# A nanobody against an M67 family metallopeptidase

The nanobody covers a mixed surface on an M67 family metallopeptidase from Emcibacteraceae: a helix with exposed nonpolar side chains, neighboring strands rich in leucine and isoleucine, and loops bearing acidic residues. All structures and outcomes here are computed, not measured.

Target sequence: MTLRVPRSCLDQIRAAGQDAYPLEACGLLIGRDGEVMQVVPADNISATPDKAFEVDPQTLIHWQKKLRGTGRCILGSYHSHPDHPAAPSGRDRVRITEDGQLWVILSVTPDGAGEINFFQAQEGDFAPLKVSVF

Starting nanobody: QVQLVESGGGLVQAGGSLRLSCAASGRTGSIIYLGWFRQAPGKERDIVAAINWSSGHTYYADSVKGRFTISRDNAKNTVYLQMNSLKPEDTAVYYCNAFFSHPDRMGLGFSWGQGTQVTVSS

Co-folded model of the target and the binder:
């Protein structure tokens, strides 16, 4: 499956990660099956935001209500890894659901945003997604 | 698909306590968050408390902080809402809500329970 992603959404994720460094940035991906349509930032309410992320539930509920009846939904989340690869960490792996959720991971260093990789939850693990940028 | 069943509502005097339960069934391994919402007559359904299923991180609305406690029993796939120091303005139908992932698509789904009435008399 190839996920369609606007370049502007990638730019916003990169900016969020750079702005939050050395803390983890996080936010939501909004769209429909096969296509990201927008990204929205969320507060990282983790007690250890330099090593983990926790999306503020108020942001989840706000968007659930706003998207009702629009044909769009929350696809999943993005978060950044300060000074670590754009790949699932041990903390990410214990939080994954069985399947379906979009996970987007960005690597960030003092030099700026690096790799950004897309995964879908599948059988309790992270399955890499192919991305088509438009 | 996640099904939710609430219990524990009732009539209580102001200052009293109630404990709500929400049992989850079905694809419980897909649950991301479980929480409680309430709807008073003529108002929208508002969040009360939520818990991240994997991390245990909790969230409370300002109006209930210090009075309500959300907790979970992972073995029973159940969340509880301990409601202390109840006030007449806590009167509402309380709904359990889950956010979960889908097996066939990328978007998050959500489920609501049937609701349980809580009435706090002055």
């Amino acid at each position: 499956m190839t996920l369609r992603v606007p370049r502007s959404c990638l730019d916003q994720i990169r900016a969020a990660g750079q702005d939050a460094y050395p803390l983890e940035a996080c936010g939501l991906l909004i769209g429909r099956d096969g296509e990201v349509m927008q990204v929205v930032p969320a507060d990282n309410i983790s007690a250890t935001p330099d090593k983990a992320f926790e999306v503020d539930p108020q942001t989840l509920i706000h968007w659930q209500k706003k998207l009702r009846g629009t044909g769009r939904c929350i696809l999943g989340s993005y978060h950044s890894h300060p000074d670590h690869p754009a790949a699932p960490s041990g903390r990410d792996r214990v939080r994954i659901t069985e399947d379906g959720q979009l996970w987007v991971i960005l690597s960030v260093t003092p030099d700026g945003a690096g790799e950004i990789n897309f995964f879908q939850a599948q059988e309790g693990d992270f399955a890499p997604l192919k991305v088509s940028v438009f | 698909q996640v099904q939710l069943v609430e219990s524990g509502g009732g009539l209580v005097q102001a200052g009293g306590s109630l404990r709500l339960s929400c049992a989850a069934s079905g694809r419980t391994g897909s649950i991301i968050y479980l929480g409680w919402f309430r709807q008073a007559p003529g108002k929208e359904r508002d969040i009360v408390a939520a818990i991240n299923w994997s991390s245990g991180h909790t969230y409370y609305a300002d109006s209930v902080k210090g009075r309500f406690t959300i907790s979970r029993d992972n073995a029973k796939n159940t969340v509880y809402l301990q409601m202390n120091s109840l006030k007449p303005e806590d009167t509402a139908v309380y709904y359990c809500n889950a956010f979960f992932s889908h097996p066939d698509r990328m978007g998050l789904g959500f489920s609501w329970g049937q609701g349980t009435q809580v009435t706090v008399s002055s």

Numbering is sequential along each chain and follows no antibody scheme. Initially, the binder's CDR1 and CDR2 loops gather around target Glu54 and Arg95, while CDR3 reaches from the helix at target Leu60 to the strands at Ile74 and Leu102. Each step mutates the parent sequence, the best binder so far, and is compared with it.

## CDR1 and CDR3 along the strands and acidic loops

Step 1. The predicted effect of asparagine 97 to glutamine and glycine 107 to aspartate on binding is strongly detrimental. In the parent, these CDR3 residues only graze the target, Asn97 at Ile61 and Gly107 along Cys73 to Leu75. The variant cannot be placed reliably, so a poor fit of aspartate's charge against that nonpolar strand is only a possible cause.

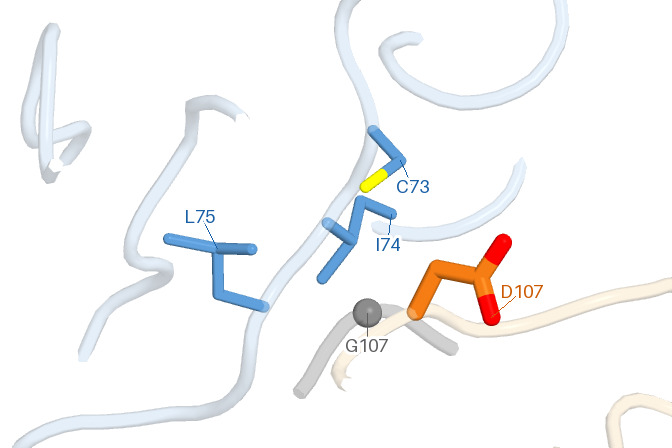
Glycine 107 to aspartate beside target Cys73, Ile74 and Leu75, with the old residue gray, the new one orange and the target's residues blue. Here and below, any dashes link polar atoms that lie close in one sampled model; some don't hold up in repeat predictions, and the text doesn't count them.

Step 2. Modeling suggests that tyrosine 33 to isoleucine with serine 101 to aspartate greatly loosens binding. Binder Tyr33 hydrogen-bonds to target Glu54 and the Val55 backbone, which an isoleucine side chain cannot do. Binder Ser101 bonds to target Thr97 and the backbone of Asp99, an acidic stretch that may repel aspartate. No dependable complex emerges to test either idea.

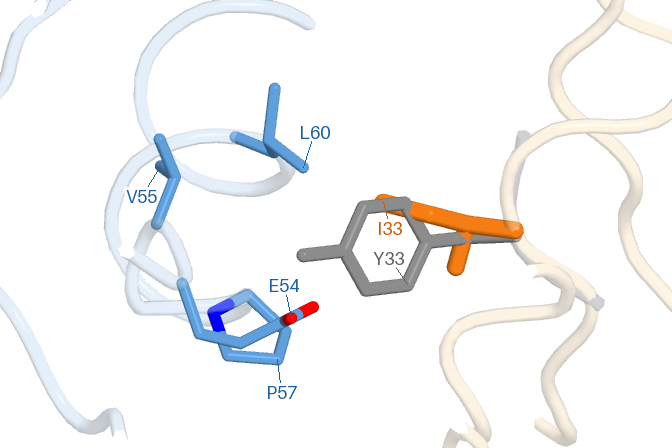
Tyrosine 33 to isoleucine, laid onto the parent's pose, with target Glu54, Val55, Pro57 and Leu60.

Step 3. With arginine 27 to leucine and arginine 105 to isoleucine, predicted affinity sinks far below the parent's. Binder Arg27 forms a salt bridge with target Glu98, and binder Arg105 brushes target Asp33 and Gly100. Removing positive charge near acidic loops plausibly hurts, though the variant's placement is uncertain.

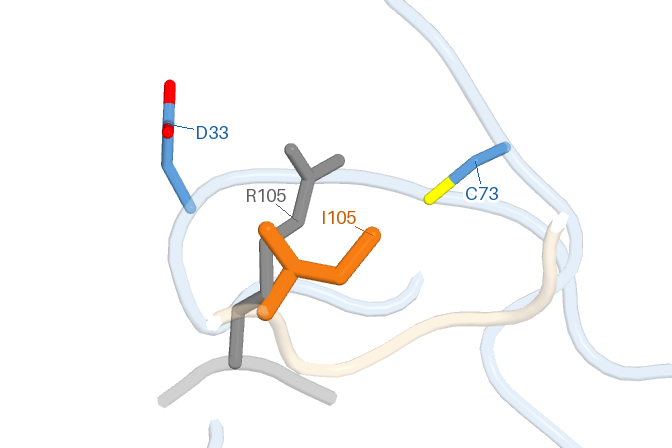
Arginine 105 to isoleucine near target Asp33 and Cys73.

## The leucine patch and the CDR2 edge

Step 4. The mutations are histidine 57 to phenylalanine and methionine 106 to isoleucine, and the computed verdict is stabilizing for binding. In CDR2, Phe57 still lies against target Ile45 and Glu54, without histidine's hydrogen bond to the Ile45 backbone. In CDR3, Ile106 keeps target Leu75, Leu102 and Gln120, trading Leu3 for Met1 and Leu129. Better nonpolar fit may outweigh lost polar contacts, including binder Arg27's salt bridge, but neither mutation can be credited alone. Both enter the parent sequence.

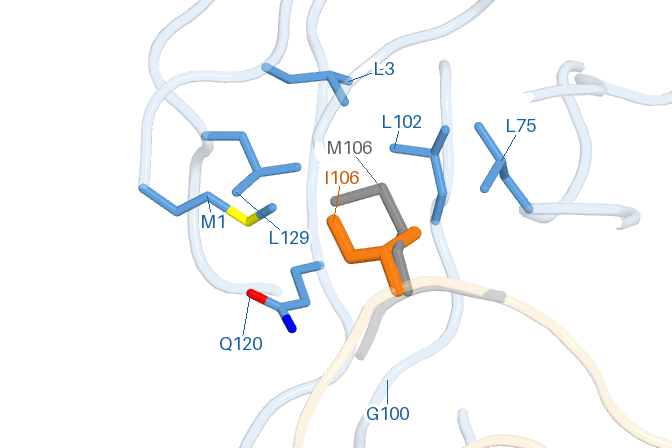
Methionine 106 to isoleucine among target Met1, Leu3, Leu75, Leu102, Gln120 and Leu129.

Step 5. The predicted effect of serine 30 to threonine and glycine 107 to phenylalanine is detrimental. Both positions gain contact: binder Thr30 meets target Asp99, and binder Phe107 rests on target Cys73 and Leu75. The contacts do not explain the loss; perhaps CDR3 needs glycine's backbone freedom, which would also fit step 1.

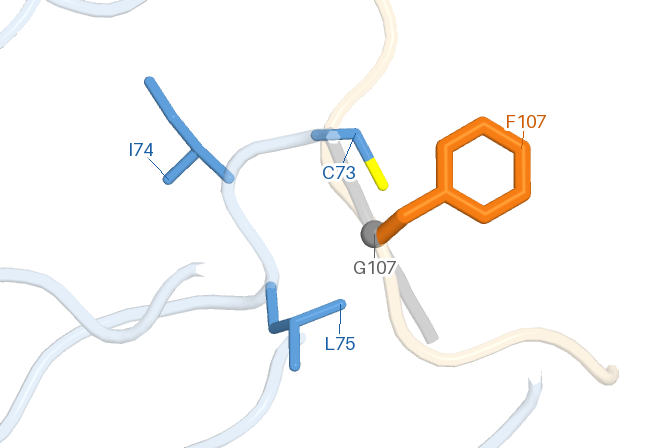
Glycine 107 to phenylalanine beside target Cys73, Ile74 and Leu75.

## Around target Arg95

Step 6. Modeling suggests that serine 54 to glycine with serine 101 to phenylalanine sharply weakens binding. In the parent, binder Ser54 and Ser101 hydrogen-bond to the target backbone at Arg95 and Asp99, respectively. Both hydroxyls disappear, and the variant finds no convincing pose. A phenyl ring may be too large to sit so near the target's loop.

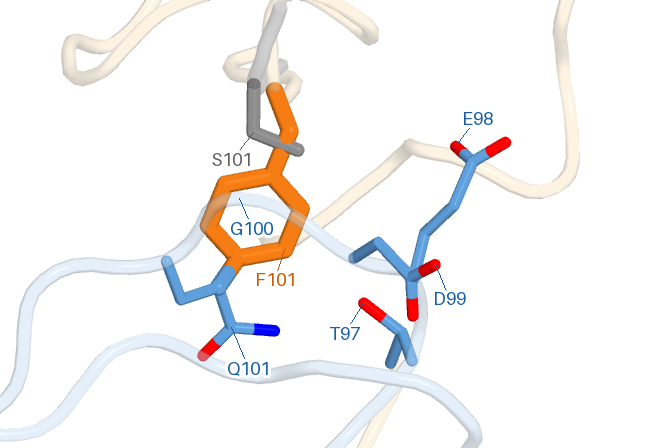
Serine 101 to phenylalanine with target Thr97 through Gln101.

Step 7. With serine 55 to tyrosine and arginine 105 to serine, expected affinity falls far below the parent's. Binder Tyr55 stays against target Arg95 and adds hydrogen bonds to it and Glu54, while binder Ser54 loses its bond to the Arg95 backbone. Binder position 105 remains peripheral. These contacts leave so large a drop unexplained.

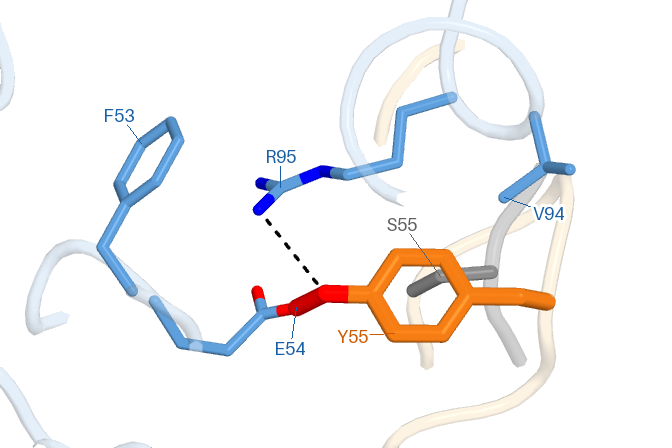
Serine 55 to tyrosine near target Phe53, Glu54, Val94 and Arg95.

## The helix at target Leu60

Step 8. The mutations are phenylalanine 99 to tyrosine and isoleucine 106 to asparagine, and the computed verdict is strongly destabilizing. Binder Phe99 covers target Leu60, Ile61 and Gln64, while binder Ile106 occupies the leucine patch. Both replacements bring polar groups to largely nonpolar sites, where shedding water is probably costly, although no trustworthy pose shows this.

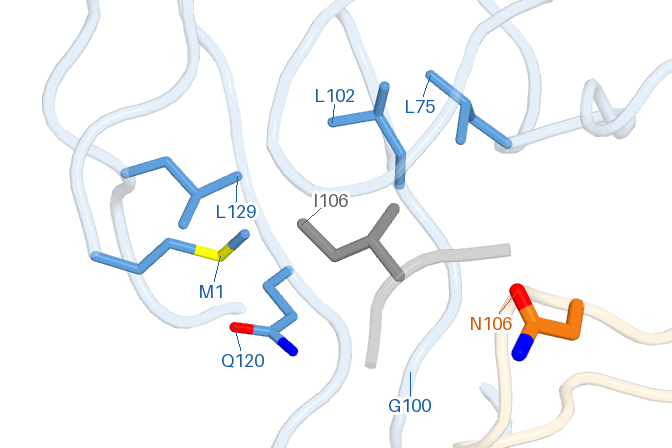
Isoleucine 106 to asparagine, laid onto the parent's pose, with target Met1, Leu75, Leu102, Gln120 and Leu129.

Step 9. The predicted effect of tyrosine 33 to arginine and phenylalanine 99 to tyrosine is unfavorable. Binder Arg33 gains a salt bridge to target Glu54 and a hydrogen bond to the Val55 backbone, but gives up tyrosine's contact with Pro57 and Leu60 and approaches the positive Arg95. Binder Tyr99 keeps target Leu60 but loses Ile61 and Gln64. Repulsion and poorer helix coverage may outweigh the new bonds.

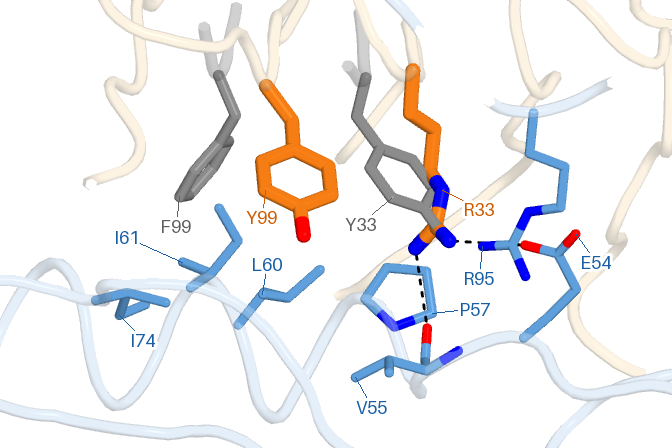
Tyrosine 33 to arginine and phenylalanine 99 to tyrosine with target Glu54, Val55, Pro57, Leu60, Ile61 and Arg95.

## The loops at target Asp99 and Glu54

Step 10. The modeled complex suggests that serine 54 to alanine with serine 101 to threonine tightens binding. Binder Ala54 still touches target Arg95, without the backbone hydrogen bond. Binder Thr101 keeps serine's bond to the target Asp99 backbone, also bonds to its side chain, and nestles against Thr97, Gly100 and Gln101. Adding a methyl while keeping the hydroxyl plausibly suits this loop, though the mutations are not separated. Both are carried forward.

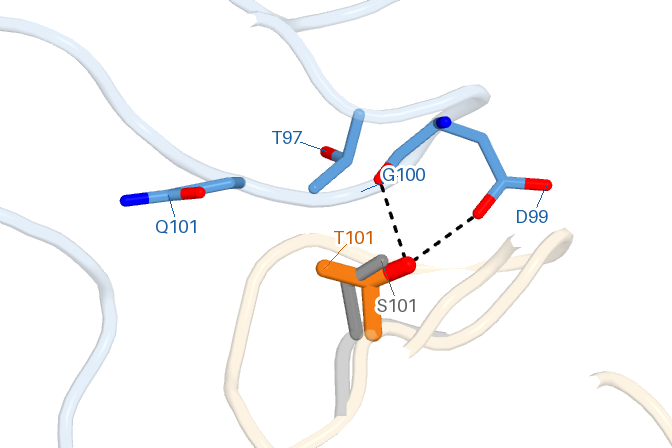
Serine 101 to threonine among target Thr97, Asp99, Gly100 and Gln101.

Step 11. With phenylalanine 57 to tyrosine and phenylalanine 110 to glutamine, predicted affinity drops far below the parent's. Binder Phe57 lies on target Ile45 and Glu54, and binder Phe110 on target Ile61 and Gln64. Greater polarity may spoil either contact, but the variant's binding geometry is unresolved.

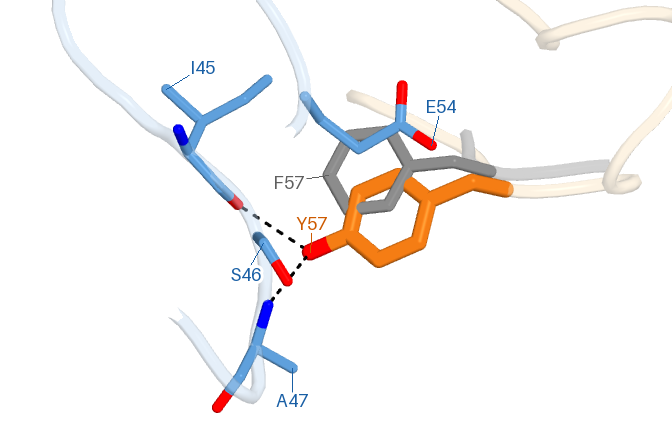
Phenylalanine 57 to tyrosine near target Ile45, Ser46, Ala47 and Glu54.

Step 12. The mutations are alanine 54 to glycine and serine 55 to threonine, and the computed verdict is roughly neutral. Binder Gly54 only skims target Val94 and Arg95, while binder Thr55 preserves serine's hydrogen bond to target Glu54 and its contact with Arg95. Keeping a small hydroxyl side chain may be why little changes. The parent sequence stays.

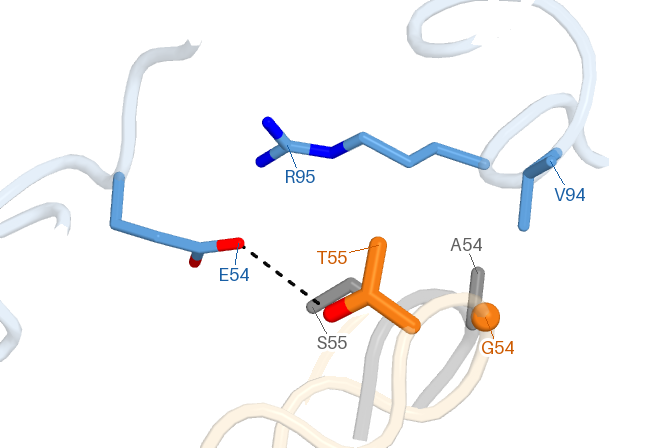
Alanine 54 to glycine and serine 55 to threonine beside target Glu54, Val94 and Arg95.

Step 13. The predicted effect of serine 55 to phenylalanine and phenylalanine 57 to tyrosine is severely detrimental. Binder Phe55 leans on target Val94 and Arg95 but cannot hydrogen-bond to Glu54, and binder Tyr57 loses target Ile45. Binder Arg27 and Thr101 also lose their bonds to the target Asp99 side chain, suggesting that extra CDR2 bulk disturbs the wider interface.

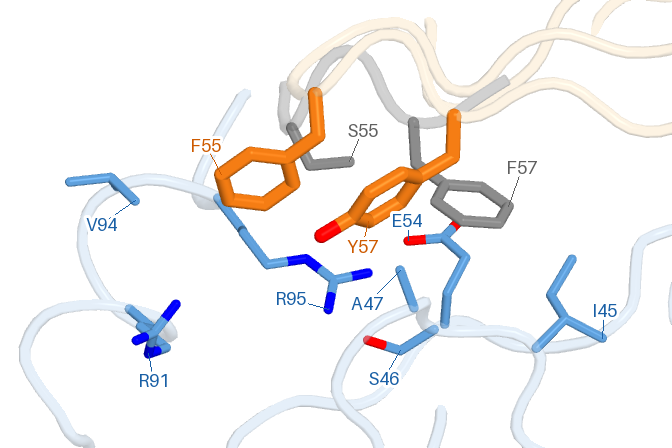
Serine 55 to phenylalanine and phenylalanine 57 to tyrosine with target Ile45, Glu54, Val94 and Arg95.

Step 14. The modeled complex suggests that glycine 29 to lysine with alanine 50 to glycine leaves binding about unchanged. Binder Gly29 lies just within reach of target Glu98, yet lysine forms no lasting contact. Binder Gly50 gives up alanine's contact with target Pro57. Both side chains seem peripheral, and neither mutation is kept.

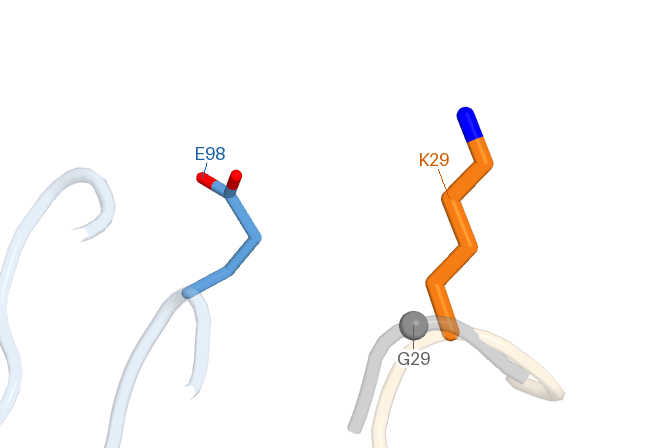
Glycine 29 to lysine near target Glu98.

## The strand at target Ile74

Step 15. With alanine 54 to glycine and leucine 108 to isoleucine, predicted affinity rises above the parent's. Binder Ile108, like leucine, pairs backbone to backbone with target Ile74 and rests against it. Binder Gly54 eases off target Arg95, and binder Gly29 gains a backbone hydrogen bond with target Glu98. Isoleucine's preference for strand geometry may help, since Gly54 also appears in neutral step 12, but neither mutation is tested alone. Both are kept.

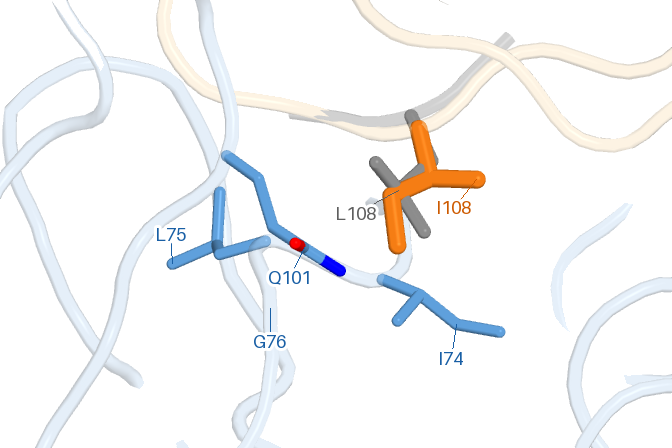
Leucine 108 to isoleucine beside target Ile74, Leu75, Gly76 and Gln101.

Step 16. The mutations are phenylalanine 99 to valine and isoleucine 108 to tyrosine, and the computed verdict is destabilizing. Binder Val99 loses phenylalanine's hold on target Leu60 and Ile61, probably because it is too short. Binder Tyr108 keeps the pairing with target Ile74 and reaches Leu60 and Gly76, but binder Tyr33 and Thr101 lose hydrogen bonds to target Glu54 and Asp99, respectively.

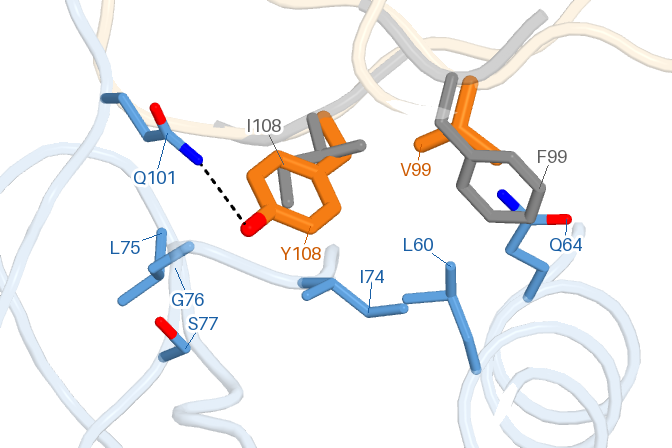
Phenylalanine 99 to valine and isoleucine 108 to tyrosine with target Leu60, Gln64, Ile74 and Gly76.

## The whole interface

The best design comes from step 15 and is predicted to bind far better than the start, in a confidently modeled complex. It carries Gly54, Phe57, Thr101, Ile106 and Ile108.

Final nanobody: QVQLVESGGGLVQAGGSLRLSCAASGRTGSIIYLGWFRQAPGKERDIVAAINWGSGFTYYADSVKGRFTISRDNAKNTVYLQMNSLKPEDTAVYYCNAFFTHPDRIGIGFSWGQGTQVTVSS

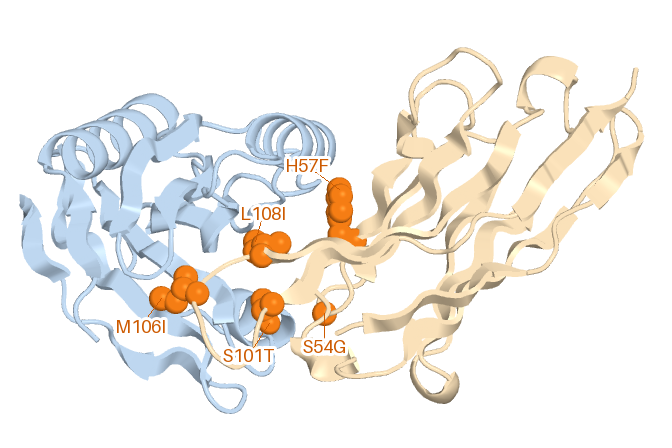
The final complex, with the target pale blue, the binder pale orange and side chains that differ from the start as orange spheres.

The predictions favor nonpolar binder side chains on the target's nonpolar patches: Ile106 on Leu75 and Leu102, Ile108 pairing with Ile74, Phe57 on Ile45, and Phe37, Phe99 and Phe110 along the helix. At the acidic loops they favor binder hydroxyls, with Tyr33 and a serine or threonine at position 55 facing target Glu54, and Thr101 facing target Asp99. Binder Arg27 and Glu44 add salt bridges to target Asp99 and Lys65, while binder position 54 can be glycine or alanine.

Because mutations come in pairs, individual warnings are tentative. In the binder, the predictions disfavor aromatic rings at 55 and 101, aspartate at 101, added polarity at 57, 99, 106 and 110, and replacement of Tyr33, Arg105 or Gly107. They favor modest adjustments of shape that preserve nonpolar coverage and the hydroxyls facing the acidic loops.